Side-chain changes in a minibinder against a Serratia marcescens fimbrial protein

A phenylalanine, with an arginine on one side and a valine on the other, lies on a strand of the fimbrial protein from Serratia marcescens. Just before that strand comes a short helical turn containing a proline, and nearby loops bear both acidic and basic side chains. This was the region examined with a minibinder of 74 residues. Nothing described here was made or assayed, and every structure and effect on binding is a computed prediction.

The target sequence, which may represent one domain of the protein, was: MKRGIIFFLLVIGGGQWASAEDFLTNNINYSGSLVDMPPCKINDGNTLEVDFGEVGVNKVGEGNKEAPELTRFVSFEIDCQGTRPDLFLRYLGVPSAFNQAAVQSTVADLGIQLRRAGMDSSPLPIGEGWLIDGDSAAAFDFSFIAVPVKKPGAELTEGGFEATANLQLEFP

The starting binder was: ENNFKFEESSGENSIVRYLLINGKEVTIEGEIIDGEVEVSVEAEDGLSEEMIELIEYAADHAEEILERRLKRQQ

Each candidate was compared with the parent sequence, meaning the best design up to that point. The first parent was the starting binder, which could not be placed on the target with confidence. Mutations always refer to the binder.

1. The binder was altered by F4L, on its first strand, and its predicted grip on the target stayed about as it was. An aromatic ring gave way to a smaller, branched side chain. In the model, L4 rested against target E66, P68 and T71, and its backbone formed hydrogen bonds with target E66 and S121. These contacts brought no clear advantage, and the parent offered no reliable pose with which to compare them. The mutation was not kept.

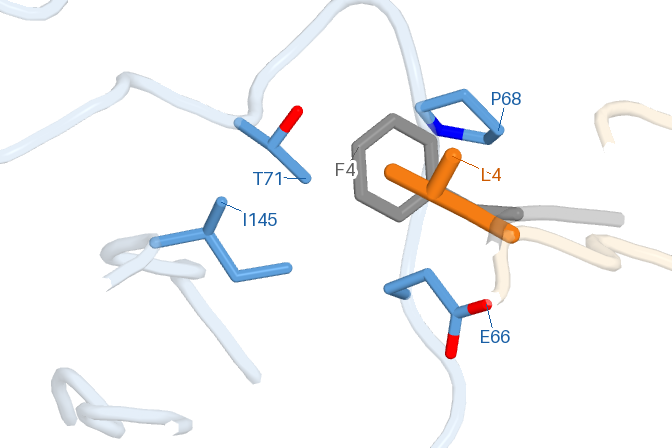
F4L beside target E66, P68, T71 and I145, with the old side chain in gray, the new one in orange and the target's residues in blue. Each close-up shows one of several predicted models, with close polar atoms joined by dashes; the text counts only contacts that most of the models share.

2. L54I and Y57K, both in the binder's helix, made little difference to predicted complex formation. I54 lay against target P68 and E69, whereas K57 brought a positive charge close to target R72. A useful nonpolar contact may have been offset by repulsion between like charges, but it is equally possible that neither mutation mattered much. The starting binder remained the parent sequence.

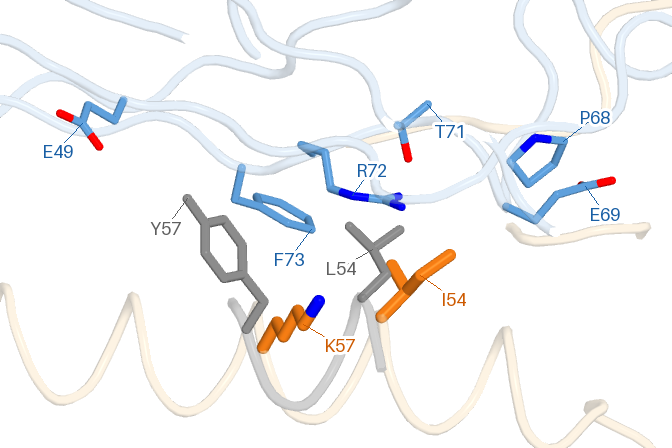
L54I and Y57K, shown with target P68, E69, T71, R72 and F73.

3. The candidate bearing E7Q and S10T was predicted to associate about as readily as the parent sequence. Both positions belong to the binder's first strand. One mutation removed a negative charge, and the other added a methyl group and the branching that often suits a strand. The binder's placement was uncertain before and after, so no contact could be assigned to either residue, and neither mutation was retained.

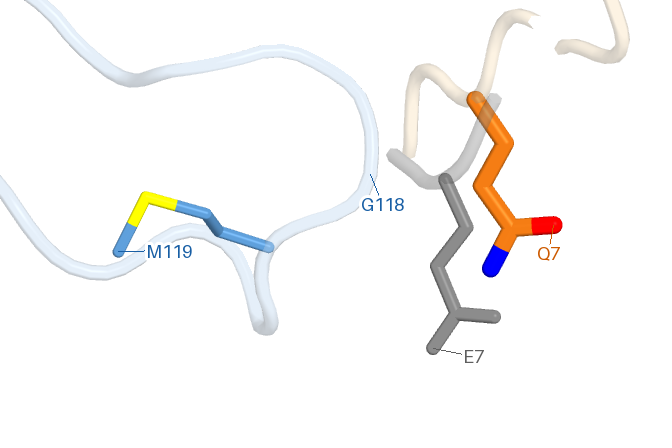
E7Q near target G118 and M119.

4. The affinity of the H61F candidate was estimated to be close to that of the parent sequence. This helix position exchanged a polar ring capable of hydrogen bonding for a purely hydrophobic one. The model still did not settle on a binding mode, so the result said little about which ring the target preferred. The histidine stayed.

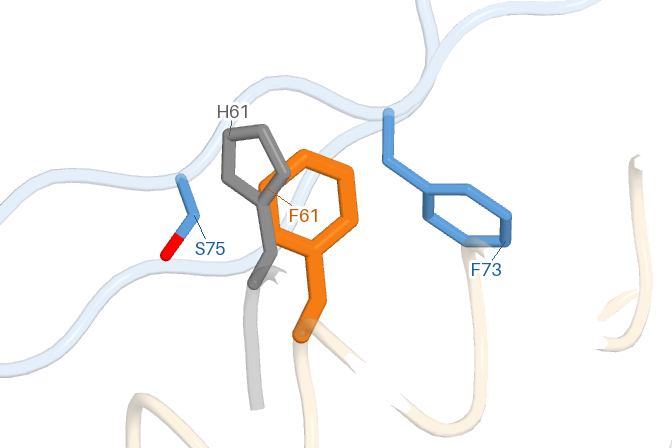
H61F with target F73 and S75.

5. With F4H and I21M, the binder was predicted to rank below the parent sequence. The first strand gained a more polar ring, and the second exchanged a branched side chain for a flexible one. Either could have weakened hydrophobic packing, but with no trustworthy pose for parent or candidate, the decline could not be traced to a contact or to one mutation. Both were discarded.

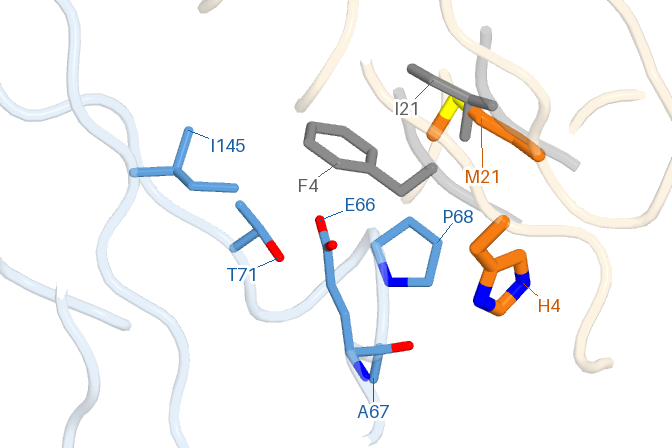
F4H and I21M, shown with target E66, A67, P68, T71 and I145.

6. Altered by S10T alone, the binder kept much the same modelled grip on the target. Its position remained unresolved. Taken with the third candidate, this suggested that an extra methyl group at this strand position did little for the starting binder, with or without E7Q. The parent sequence was unchanged.

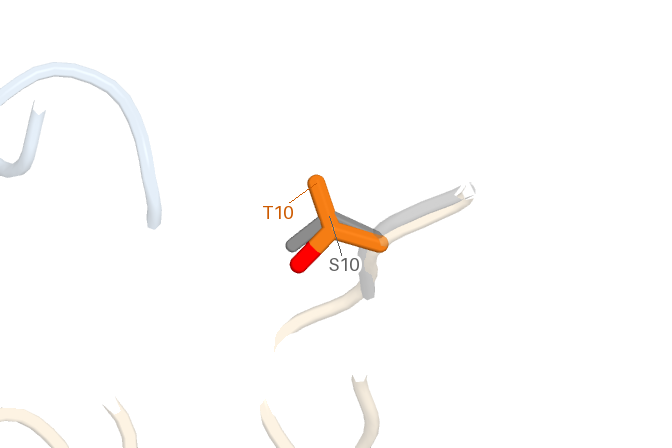
S10T, with the old binder laid onto the new pose and no target residue near enough to be drawn.

7. L54F produced a gain in predicted complex formation. Where the leucine had no dependable placement, the new ring projected from the binder's helix onto target P68 and T71. Proline offers a nonpolar face that pairs well with aromatic rings, and threonine adds a methyl group. The broad, rigid phenylalanine probably covered this patch well enough to anchor the helix, while the isoleucine tried earlier alongside Y57K had brought no improvement. Since L54F was the only mutation, the gain could be credited to it, and this candidate became the parent sequence.

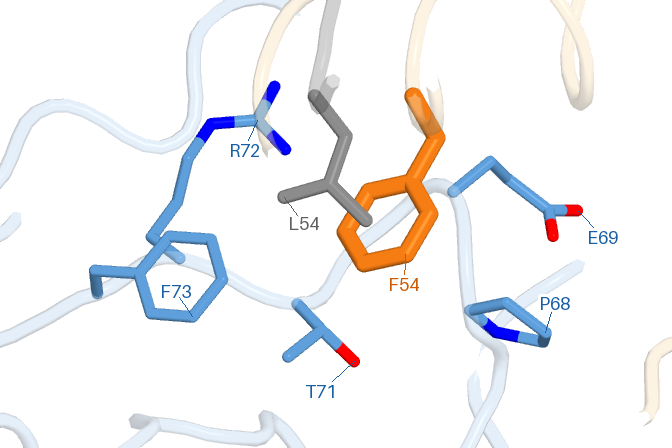
L54F with target P68, E69, T71, R72 and F73.

8. The A58I candidate was expected to associate less readily than the new parent. Binder A58, one helical turn beyond F54, had been in contact with the ring of target F73, and isoleucine touched the same residue. The added bulk therefore won no new partner. It may instead have crowded a place where the helix approached the target closely, and isoleucine is also less favorable than alanine in a helix. The alanine was retained.

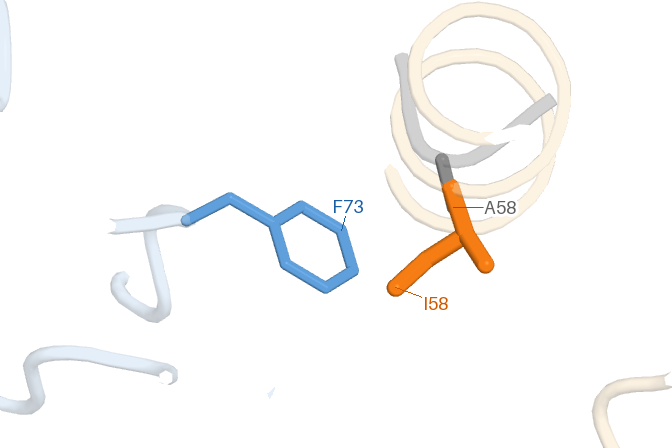
A58I next to target F73.

9. For A58L, affinity was estimated to be lower than that of the parent sequence. The alanine's contact with target F73 gave way to a model in which the binder could no longer be reliably positioned. Leucine is well suited to helices, so poor helix formation could not readily explain both results at this position. Size was the likelier common cause, with room against F73 for a methyl group but little more. The mutation was dropped.

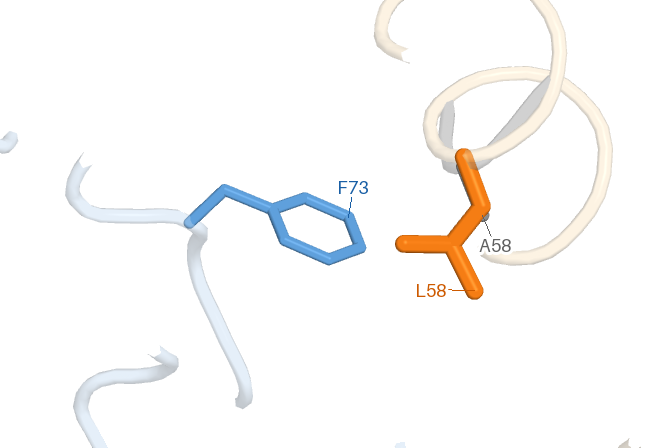
A58L and target F73, with the candidate laid onto the earlier design's pose.

10. With E1P and F54A, the binder fell far below the parent sequence in predicted binding. Binder E1, in the terminal loop, had only grazed target K65, whereas F54 had covered target P68 and T71. After the mutations there was no convincing pose. Removal of the ring was the more plausible cause, given what L54F had achieved alone, although a contribution from the proline could not be excluded. Neither mutation was carried forward.

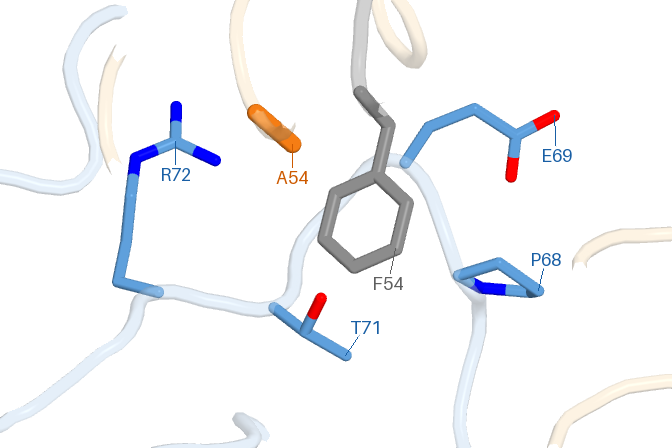
F54A with target P68, E69, T71 and R72.

11. The binder was altered by E12D and H61F, and its computed grip loosened greatly. Binder E12 lay in a loop with no lasting contact with the target. H61, however, both leaned on target F73 and formed a hydrogen bond with target S75, and the candidate lacked a well-defined pose altogether. Phenylalanine cannot supply that bond, which may explain the loss, though E12D was not examined separately. H61F had perhaps been harmless in the fourth candidate because there was then no settled interface to disrupt. The parent sequence stood.

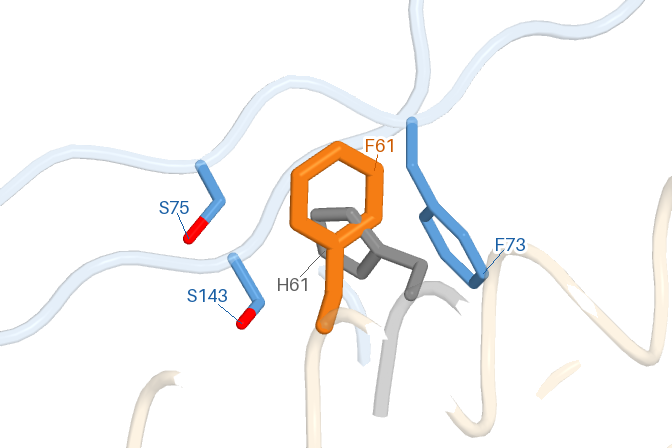
H61F among target F73, S75 and S143.

12. E64M made no appreciable difference to modelled complex formation. The glutamate, on the binder's helix, had no persistent partner on the target, and the methionine only brushed target S75. A hydrophobic side chain at this margin apparently found too little surface to bury. The mutation was not adopted.

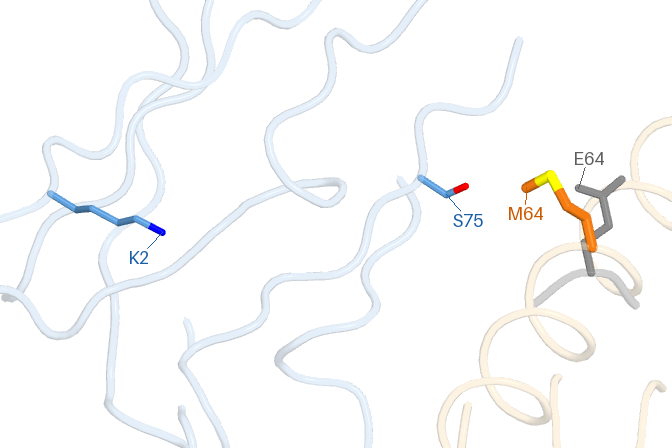
E64M with target K2 and S75.

13. The candidate carrying N2R and R17Y was predicted to associate more readily than the parent sequence. In the binder's terminal loop, N2 had made glancing contact with target K65, and the longer arginine extended this, still lightly, to target E66 and A67. On the second strand, R17 and its replacement both lay against target F73. Tyrosine may have offered that ring a better aromatic partner, and arginine may have benefited from the acidic E66, but their contributions could not be separated. Both mutations entered the parent sequence.

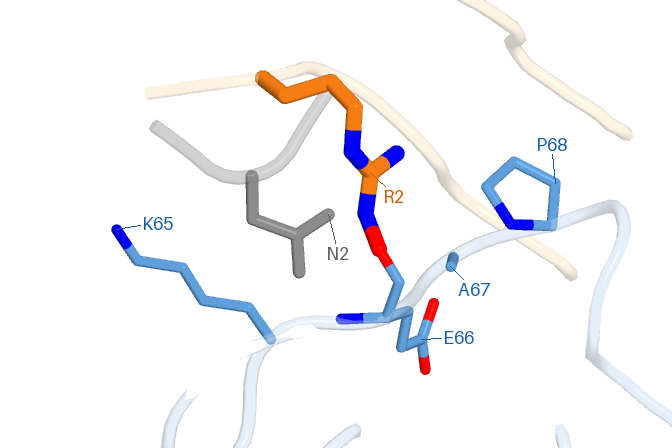
N2R alongside target K65, E66, A67 and P68.

14. The estimated affinity of the R69E candidate was lower than that of the parent sequence. Near the end of the binder's helix, R69 had lain against target D141 and formed a salt bridge with it. The glutamate made no stable contact with the target. Reversing the charge removed an attraction and presumably left an acidic side chain unable to approach the aspartate comfortably. The arginine was kept.

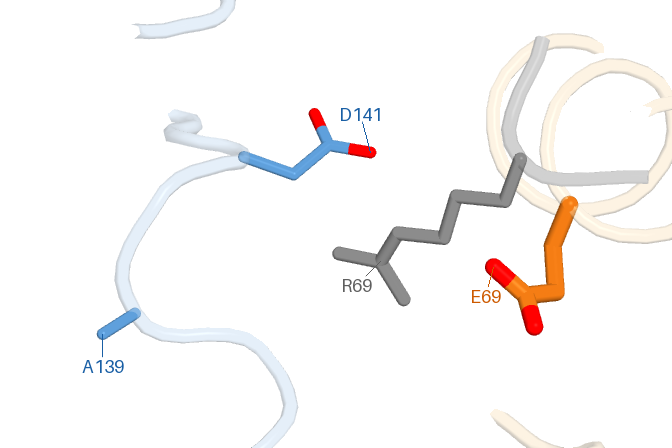
R69E with target A139 and D141.

15. With F4L and A62L, the binder was predicted to rank far above the parent sequence. Binder F4 had contacted target E66 and P68. The leucine kept both, added target T71 and formed a backbone hydrogen bond with E66. Helix position 62 had no sustained target contact as either alanine or leucine. Elsewhere, binder R2 settled against target E66 and formed a hydrogen bond with the backbone of target S121, despite nearing the like charge of target R115. Binder R68 lost its contact with target E77 and its salt bridge with target D141.

The smaller L4 may have let the first strand sit closer, while L62 may have improved packing within the binder. F4L alone had been neutral in the starting binder, so any benefit from it seemed to depend on A62L or on the mutations acquired since. The pair was carried forward together.

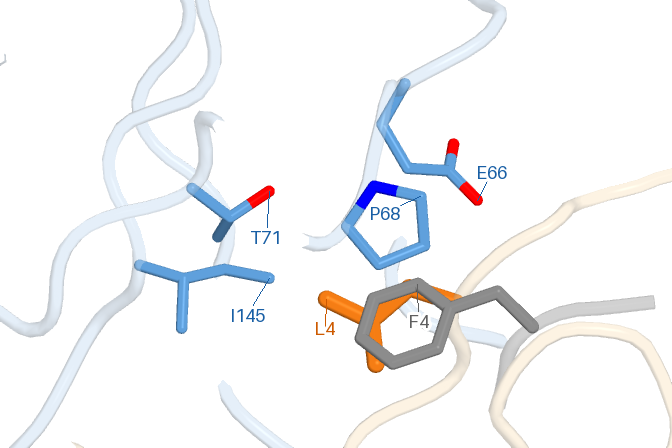
F4L with target E66, P68, T71 and I145.

16. Altered by I21F and R72S, the binder had a looser predicted grip on the target. On its second strand, both isoleucine and phenylalanine met target P68. At the end of its helix, R72 had formed salt bridges with target E77 and D141, and the short, neutral serine reached neither. Binder H61 gained a hydrogen bond with target S143, but binder R2 and N3 no longer nestled against target E66, and N3 also left P68. The lost salt bridges offered one explanation and displacement of the terminal loop by the larger F21 another. Neither mutation was kept.

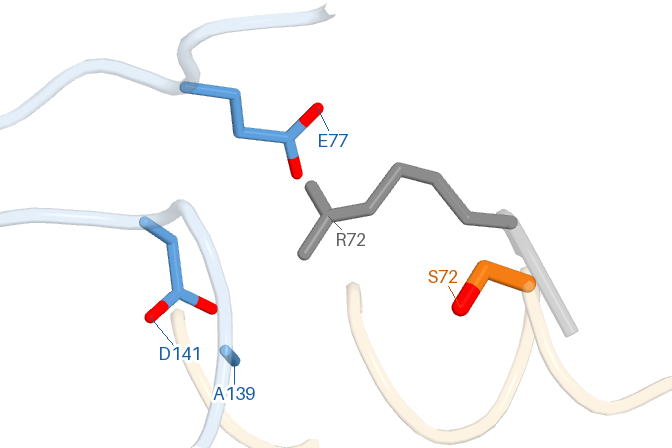
R72S with target E77, A139 and D141.

The best design overall was the fifteenth candidate, which carried N2R, F4L, R17Y, L54F and A62L. It had a confidently modelled interface and was predicted to bind far better than the starting binder.

Its sequence was: ERNLKFEESSGENSIVYYLLINGKEVTIEGEIIDGEVEVSVEAEDGLSEEMIEFIEYAADHLEEILERRLKRQQ

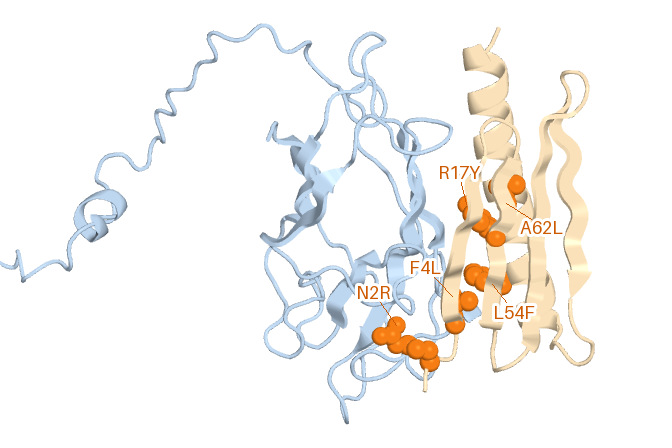
The whole final complex, with the target in pale blue, the binder in pale orange and the side chains that differ from the start as orange spheres.

The predictions favored a binder that covered two neighboring patches on this target. Target P68 and T71 were best met by an aromatic ring at binder position 54, with leucine at position 4 in the final context and I21 and M51 also against the proline. Target F73 was enclosed by binder F6, Y17, F54, Y57, A58 and H61. Here the models preferred a small side chain at position 58 and, less certainly, a ring at 61 that could also form a hydrogen bond with target S75.

Around this core, the predictions favored polar complementarity. Binder residues 2 to 6 formed hydrogen bonds involving backbone atoms with target E66, G118 and S121, and arginines at binder positions 69 and 72 faced the acidic patch of target D141 and E77. The changes to avoid were added bulk at position 58 and a negative charge at 69. On the weaker evidence of paired mutations, the predictions also argued against losing the ring at 54, the hydrogen bond at 61 or the positive charge at 72.